Student: The target is a peptidase S24/S26A/S26B/S26C domain-containing protein from Lactobacillus sp. XA3.

Target sequence: MRKHAGDKEIIVTYINGESMNRIMPNHSLIAIKKCTSVKDLRDGDIVAFKDAEQMCVKEFFNDFQSRTFSFSPNSADKSLTPVIYRWEDTKNIKIIGKVVICVVNF

Starting nanobody: EVQLVESGGGLVQAGGSLRLSCAASGRTSGIYLVGWFRQAPGKERTFVARIYWGDGSTYYADSVKGRFTISRDNAKNTVYLQMNSLKPEDTAIYYCAALVLSSDGTFKDYWGQGTQVTVSS

Folding the sequences together gives this model.
């Protein structure tokens, strides 16, 4: 009986960038399950979001000590830095969804 | 808008068990997660475990994995921390905290008063 609502909430695209290149090489095919609220996110989720009108894919974390949500690269490029939002600035985060599948060609 | 009340602390011998409770009241529909934290004398407060309100998924500090279990009563707004195989280094004040999404789209934390756990050797 349960209908899989995720079928019409999935975006399939190619990753463009190096921010997650330790686990998702550039040009990997990814599937994104759409969501728009931080309440849908868990530490370690790979999240697609907009930062300054640019689509980004980074790893999500919540930090009680700093009272922030962070979107961190997982990349061999050490110059890449987290995008950090304070808990009180959460409505400024433009979440697209969570990466649920990555297809990597060897 | 969310009140948290801990209970269940006490004195226990090493190797023993305790179950802590955290009762949440007020605007509980906005809760994103509830976590347990602990603070030993003279130390900073540290993370122990958390449970996400929506799907019940859990996450633990390495120091407690396999010994502690966080859970939620489906019928109540109560979170439990089952602590087994207790060690003297688990001695601390244990706090529960909720991270809550407010109607204005911002997140705010709410904390309980703490409950003392003392593990004697």
């Amino acid at each position: 009986m349960r209908k899989h609502a995720g079928d019409k909430e999935i975006i399939v695209t190619y990753i463009n960038g190096e921010s997650m290149n330790r686990i998702m090489p550039n040009h990997s095919l990814i599937a994104i399950k759409k969501c728009t609220s931080v309440k849908d996110l868990r530490d370690g989720d790979i999240v697609a979001f907009k930062d300054a009108e640019q689509m980004c894919v980074k790893e999500f974390f919540n930090d009680f000590q700093s009272r922030t949500f962070s979107f961190s690269p997982n990349s061999a490029d050490k110059s890449l830095t987290p995008v950090i939002y304070r808990w009180e600035d959460t409505k400024n985060i433009k979440i697209i969804g969570k990466v649920v599948i990555c297809v990597v060609n060897f | 808008e969310v009140q948290l009340v801990e209970s269940g602390g006490g004195l226990v011998q090493a190797g023993g068990s305790l179950r802590l409770s955290c009762a949440a009241s007020g605007r509980t529909s906005g809760i994103y997660l509830v976590g347990w934290f602990r603070q030993a004398p003279g130390k900073e407060r540290t993370f122990v475990a958390r449970i996400y309100w929506g799907d019940g998924s859990t996450y633990y500090a390495d120091s407690v994995k396999g010994r502690f279990t966080i859970s939620r009563d489906n019928a109540k707004n109560t979170v439990y921390l089952q602590m087994n195989s207790l060690k003297p280094e688990d001695t601390a004040i244990y706090y529960c905290a909720a991270l809550v999404l407010s109607s204005d789209g911002t997140f705010k934390d709410y904390w309980g008063q703490g409950t003392q756990v003392t593990v004697s050797s």

Tutor: All structures and binding effects here are predicted by computer, not measured in a laboratory.

Student: Numbering sequentially along each chain, the first trial changes the binder's Tyr52 to Arg, Leu101 to Ala and Thr106 to Ile. Is affinity gained or lost?

Tutor: Much is lost, by prediction. These residues originally rest against the target's Arg42, Lys39 and Glu88, respectively. Arg52 might repel Arg42, but no reliable complex emerges to show it.

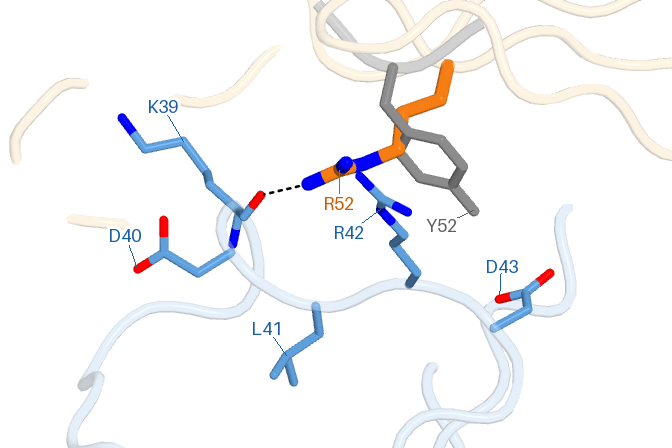
Tyr52 to Arg near the target's Arg42 and Asp43, with the old side chain gray, the new one orange and target residues blue. Dashes in these pictures mark polar contacts in a single prediction; the discussion ignores those that don't recur across predictions.

Student: Would Tyr32 to Asn with Arg50 to Phe be a step backward?

Tutor: Yes, predicted binding worsens sharply. Tyr32, in CDR1, lies against the target's Val38, Lys39 and Phe69 and hydrogen-bonds to its Leu41 backbone. Arg50, in CDR2, forms a salt bridge with its Asp43. The variant's placement is uncertain, but Asn lacks the ring and Phe the charge.

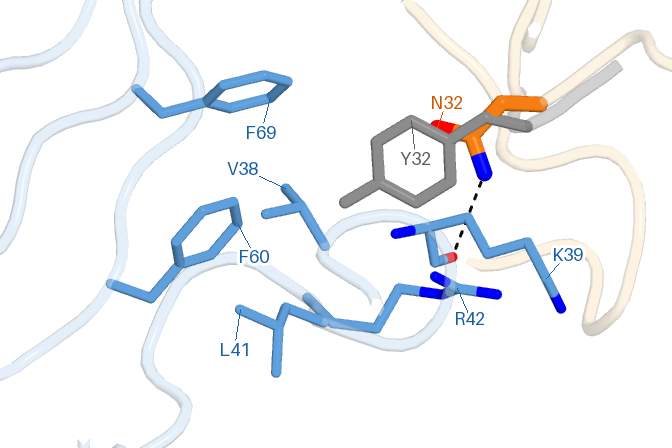
Tyr32 to Asn near the target's Val38, Leu41 and Phe69.

Student: Is complex formation favored by Tyr32 to Met with Phe107 to Arg?

Tutor: It is strongly disfavored in the prediction. Phe107, in CDR3, nestles among the target's Val38, Lys39, Phe69, Trp87 and Thr90, with a backbone hydrogen bond to Trp87. No trustworthy arrangement is found, though a charge probably suits this largely nonpolar patch poorly.

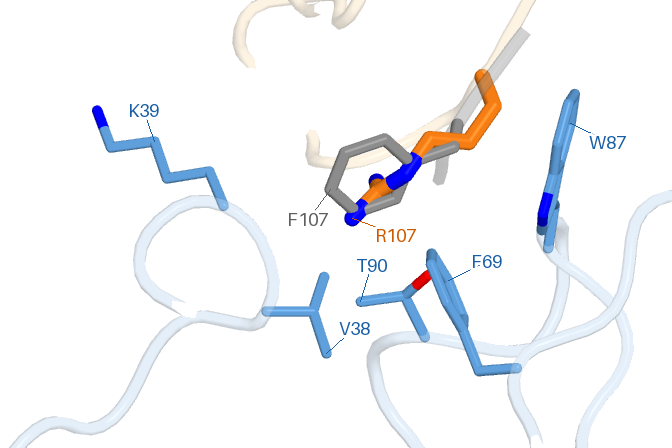
Phe107 to Arg among the target's Val38, Phe69 and Trp87.

Student: Do Tyr32 to Leu, Phe107 to Ala and Asp109 to Tyr raise or lower affinity?

Tutor: Predicted affinity falls steeply, with no clear binding mode. Both rings facing the target's Phe69 are removed, along with the charge that pairs Asp109 with its Arg67. Any of these could matter.

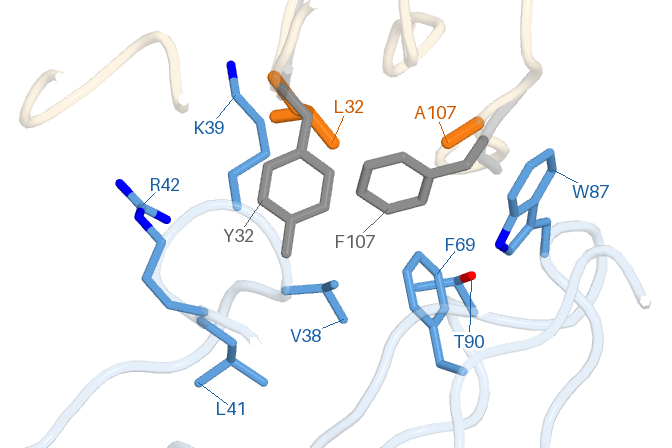
Phe107 to Ala and Tyr32 to Leu, overlaid on the earlier pose near the target's Val38, Phe69 and Trp87.

Student: Would Gly30 to Ser with Phe107 to Tyr set the binder back?

Tutor: No, it is a predicted step forward and becomes the current lead. Tyr107 keeps Phe's contacts and adds a hydrogen bond to the target's Lys39 backbone. Gly30 only grazes Lys39, and Ser30 makes no lasting contact. The new hydroxyl is the likelier cause, though neither change is tested alone.

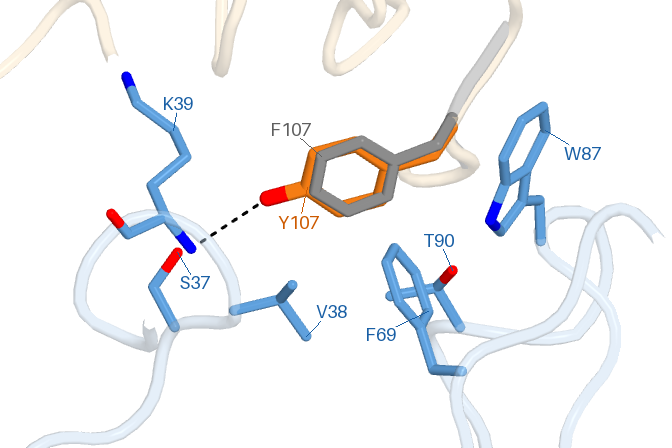
Phe107 to Tyr beside the target's Lys39, Phe69 and Trp87.

Student: Do Tyr52 to His, Tyr59 to Thr and Tyr107 to Ile favor the complex?

Tutor: They are predicted to disfavor it heavily. His52 still meets the target's Arg42, and position 59 gives up only faint contacts. Ile107 touches the target's Phe69 and Trp87 but loses its other partners and both hydrogen bonds. The binder's Tyr32 also loses its bond to Leu41, so the disruption seems to spread.

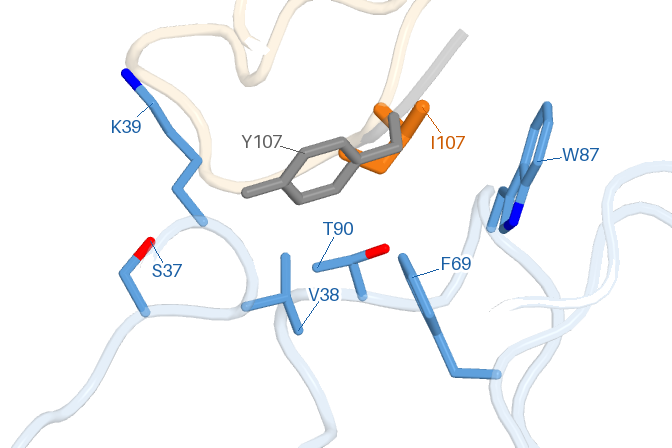
Tyr107 to Ile near the target's Lys39, Phe69 and Trp87.

Student: Does Tyr107 to Asn with Asp109 to Glu gain or lose affinity against the current lead?

Tutor: It loses predicted affinity. Glu109 preserves the salt bridge to the target's Arg67, but Asn107 retains only Thr90 as a partner. The binder shifts, and its Tyr32 lets go of the target's Val38 and Leu41. New framework contacts from Phe47 apparently cannot compensate.

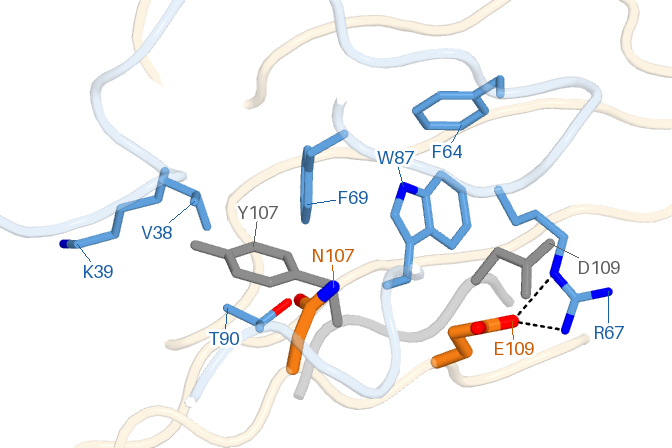
Tyr107 to Asn and Asp109 to Glu near the target's Arg67, Trp87 and Thr90.

Student: Would Tyr59 to Pro, Leu101 to Val and Tyr107 to Ser be a step backward?

Tutor: No, predicted binding improves, and all three enter the current lead. Ser107 gives up the target's Val38 and Lys39 but keeps Phe69 and Trp87, including the backbone bond, and hydrogen-bonds to Thr90. Val101 touches Val38 as well as Lys39, while Pro59 has no stable contact. The binder's Gly105 gains backbone bonds to the target's Thr90 and Lys91, and its Tyr32 gains one to Val38. Smaller side chains may let CDR3 settle closer, but the credit cannot be divided.

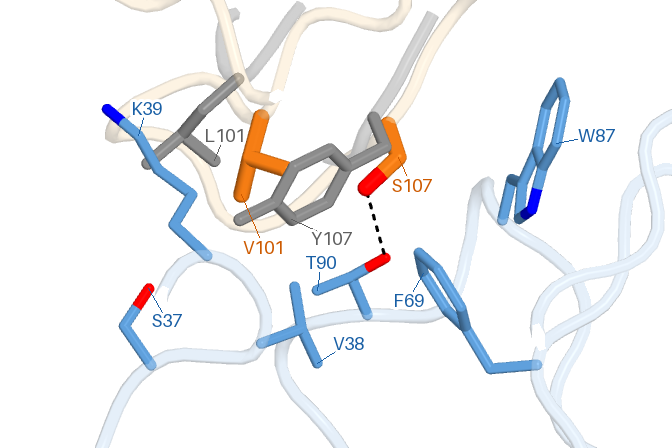
Tyr107 to Ser and Leu101 to Val near the target's Val38, Trp87 and Thr90.

Student: Is the complex favored by Tyr32 to Asp with Gly54 to Ala?

Tutor: It is greatly disfavored in the model. Asp32 touches only the target's Lys39, losing Val38, Phe69 and both hydrogen bonds. Position 54 loses just a glancing contact with the target's Arg42, so the missing tyrosine is the stronger suspect.

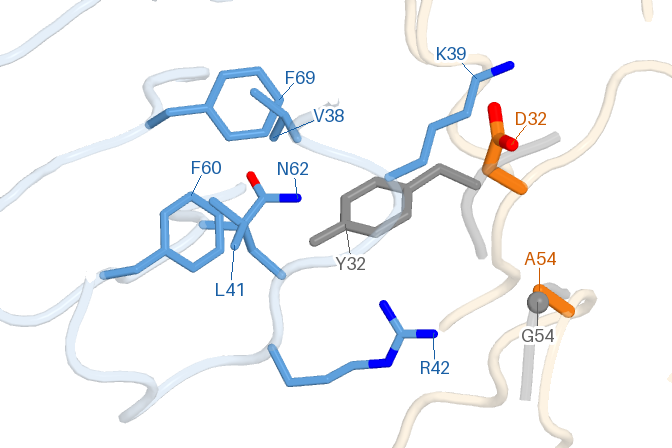
Tyr32 to Asp and Gly54 to Ala near the target's Lys39, Arg42 and Phe69.

Student: Which way does affinity move with Tyr32 to Lys and Gly105 to Asp?

Tutor: Far down, by prediction. Lys32 keeps both hydrogen bonds but misses the target's Phe69. Asp105 meets the target's Lys91 but loses the backbone bond to Thr90, and the binder's Thr106 leaves Glu88. Either the ring or glycine's flexibility could be what is missed.

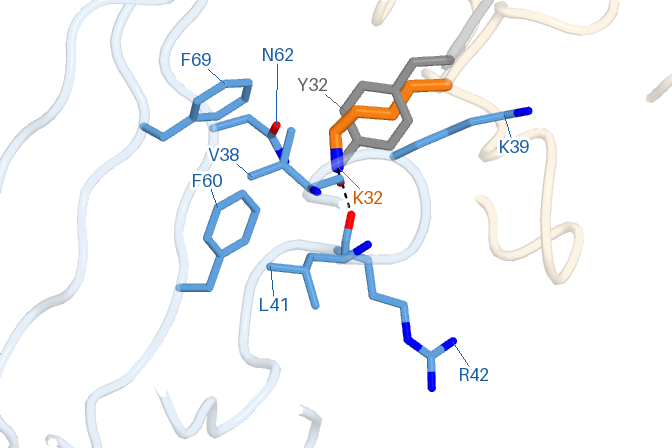
Tyr32 to Lys near the target's Val38, Leu41 and Phe69.

Student: Would Tyr52 to Ser, Thr106 to Ser and Asp109 to Glu be a setback?

Tutor: Yes, a large predicted one, with no dependable structure. The serines offer less surface to the target's Arg42 and Glu88, and Glu lengthens the side chain facing its Arg67. Which matters most is unresolved.

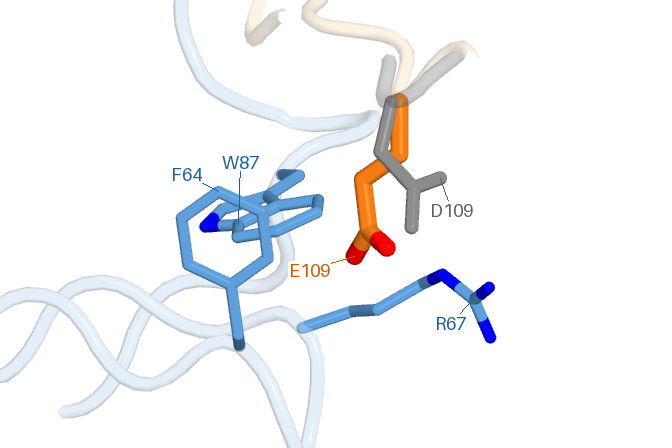
Asp109 to Glu, overlaid on the earlier pose near the target's Arg67 and Trp87.

Student: Do Ser29 to Asn, Ile31 to Ala and Asp104 to Asn favor or disfavor binding?

Tutor: They strongly disfavor modelled binding, and no credible complex results. In the current lead these residues only skim the target's Lys39 or Lys91, so the contacts do not explain it.

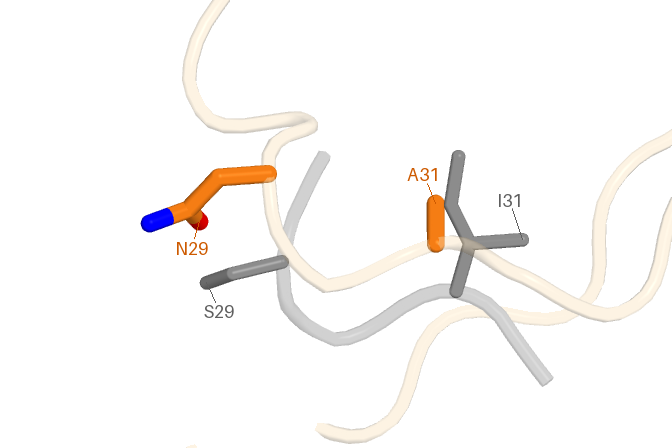
Ser29 to Asn and Ile31 to Ala, overlaid on the earlier pose, with no target residue near enough to draw.

Student: Is affinity gained or lost with Tyr32 to Phe, Ser57 to Thr and Leu99 to Val?

Tutor: A great deal is predicted to be lost, and the placement is unreliable. Phe32 lacks the hydroxyl for bonding to the target's backbone. Val is shorter than Leu99, which spans the target's Phe64, Phe69 and Trp87, and Thr might disturb Ser57's hydrogen bond to Arg42. Conservative changes may add up.

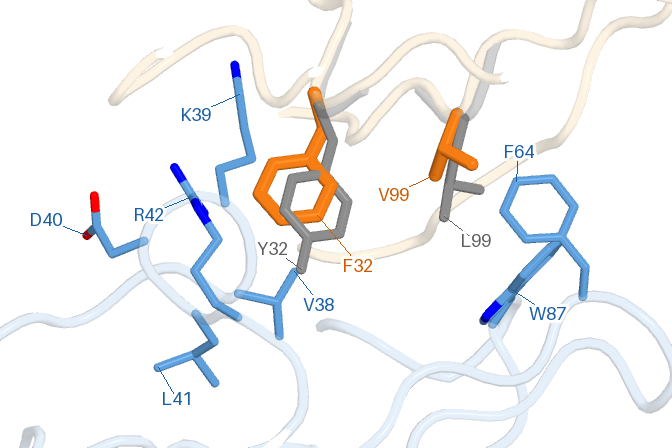
Tyr32 to Phe and Leu99 to Val, overlaid on the earlier pose near the target's Leu41, Phe64 and Trp87.

Student: Would Arg50 to Phe, Tyr52 to Arg and Leu99 to Tyr take us backward?

Tutor: Yes, predicted binding is much worse. Phe50 trades the salt bridge with the target's Asp43 for contact with Phe64, and Arg52 puts a positive charge beside its Arg42. Tyr99 gains hydrogen bonds to Trp87 and Thr90 but leaves Phe64, and the binder shifts. The charge mismatch plausibly contributes.

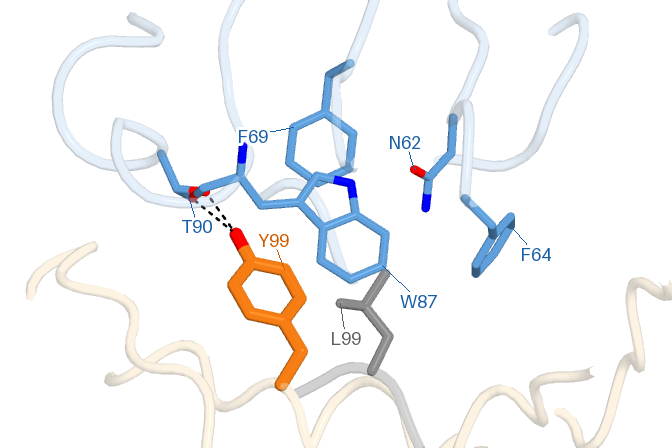
Leu99 to Tyr among the target's Phe64, Phe69, Trp87 and Thr90.

Student: Is complex formation favored by Ala97 to Phe, Thr106 to Lys and Asp109 to Trp?

Tutor: It is computed to be strongly disfavored, with no convincing arrangement. Trp109 cannot form a salt bridge with the target's Arg67, and Phe97 may crowd its Phe64, which Ala only brushes. Any attraction between Lys106 and the target's Glu88 fails to rescue the design.

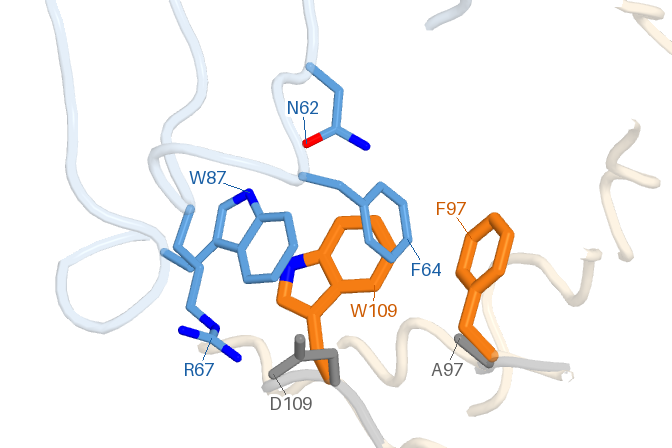
Asp109 to Trp and Ala97 to Phe, overlaid on the earlier pose near the target's Phe64, Arg67 and Trp87.

Student: Does Ser29 to Met with Gly54 to Asn gain or lose affinity?

Tutor: Neither, by prediction, so the current lead stays. Met29, like Ser, hardly reaches the target's Lys39. Asn54 adds hydrogen bonds to the target's Asp40, Arg42 and Lys39 backbone, but these may merely replace bonds to water.

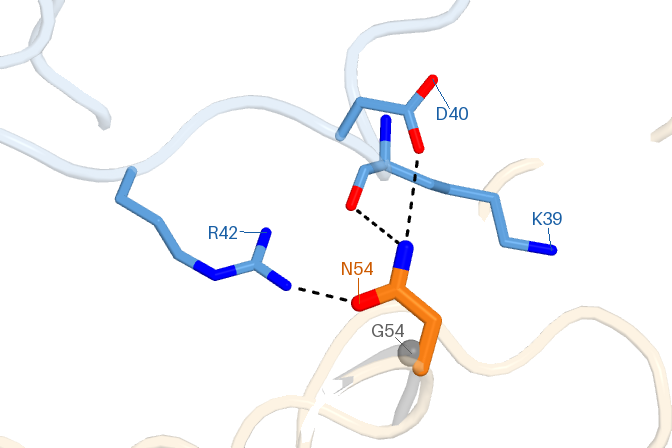
Gly54 to Asn beside the target's Lys39, Asp40 and Arg42.

Student: Would Leu33 to Ile with Leu99 to His be a step backward?

Tutor: Yes, a big one in the prediction. Ile33 still touches the target's Phe64, and His99 keeps Leu's aromatic partners while bonding to Asn62. However, the binder's Tyr32 loses Phe69 and its Trp111 loses Phe64. A polar ring may unsettle this hydrophobic cluster.

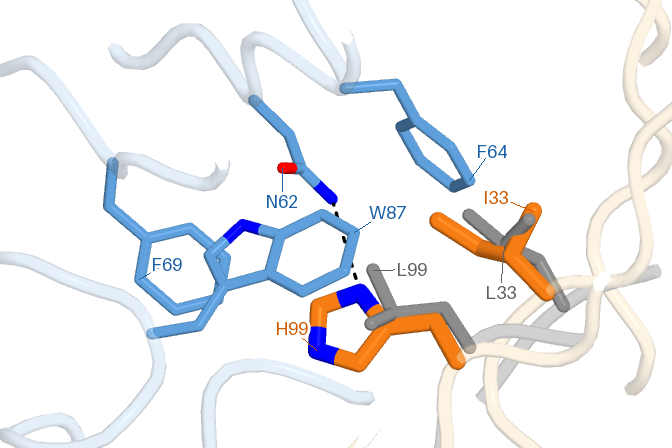
Leu99 to His and Leu33 to Ile near the target's Asn62, Phe64 and Phe69.

Student: Does Ile31 to Phe with Ser57 to Asn favor the complex?

Tutor: Predicted formation is about unchanged, and neither change is kept. Position 31 stays marginal to the target's Lys39. Asn57 loses Ser's hydrogen bond to Arg42, and the binder's Leu99 slips off Phe69, suggesting that neither contact is essential by itself.

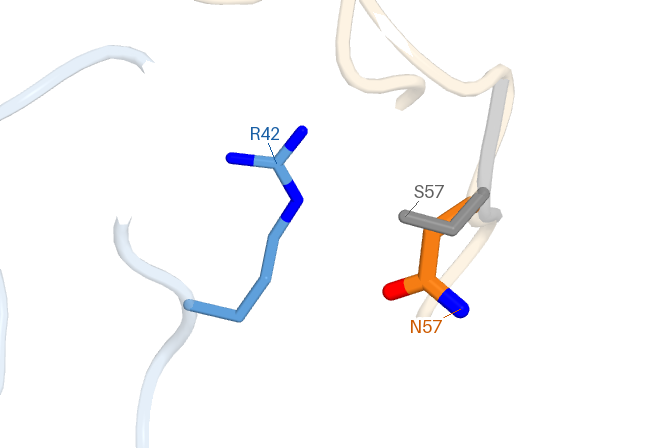
Ser57 to Asn beside the target's Arg42.

Student: Do Val101 to Leu and Asp109 to Ser raise or lower affinity?

Tutor: They sharply lower predicted affinity, leaving the structure uncertain. Ser109 lacks the charge for the target's Arg67. Leu101 works in earlier leads, which points toward the lost salt bridge, though Leu may fit Val38 and Lys39 less well with Ser107 present.

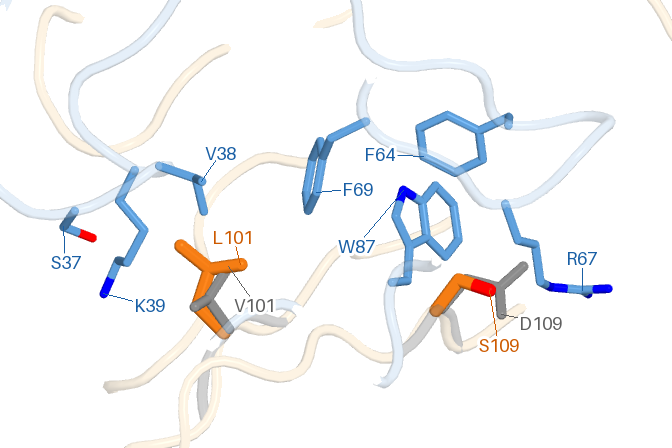
Val101 to Leu and Asp109 to Ser, overlaid on the earlier pose near the target's Val38, Lys39 and Arg67.

Student: Which design is best overall?

Tutor: The one from the eighth trial, predicted to bind far better than the start. Its net changes are Gly30 to Ser, Tyr59 to Pro, Leu101 to Val and Phe107 to Ser.

Final sequence: EVQLVESGGGLVQAGGSLRLSCAASGRTSSIYLVGWFRQAPGKERTFVARIYWGDGSTPYADSVKGRFTISRDNAKNTVYLQMNSLKPEDTAIYYCAALVVSSDGTSKDYWGQGTQVTVSS

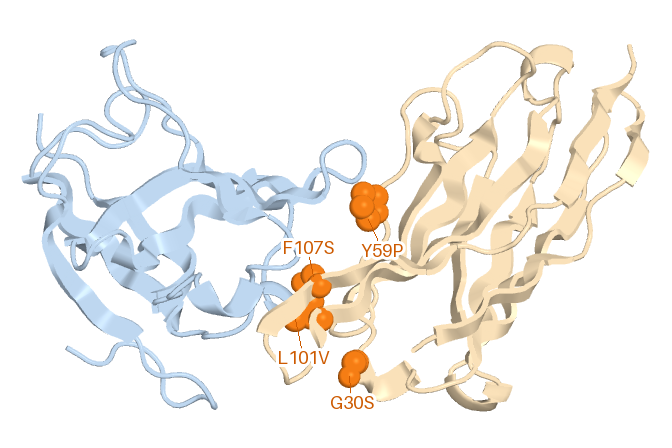
The whole final complex, with the target pale blue, the binder pale orange and side chains that differ from the start as orange spheres.

Student: What does this target want from a binder?

Tutor: Every trial combines changes, so the lessons for single positions are inferences. The predictions favor hydrophobic cover for the target's Phe64, Phe69 and Trp87, supplied by the binder's Leu99, with Leu33, Phe37 and Trp111 around Phe64. They favor Tyr at binder position 32, offering both a ring and hydrogen bonds to the target's Val38 and Leu41 backbone.

In CDR3, they favor preserving the backbone bond from position 107 to the target's Trp87. Phe and Tyr both manage this, but the best design uses Ser, with Val101 against the target's Val38 and Gly105 bonded to its Thr90 and Lys91.

They also favor matched charges: the binder's Arg50 with the target's Asp43, Asp109 with Arg67, and Asp55 with Arg42, which Tyr52 also contacts. By these predictions, avoid replacing Tyr32 or Leu99, removing the charge at 50 or 109, or placing a positive side chain beside the target's Arg42, and do not count on extra hydrogen bonds alone to help.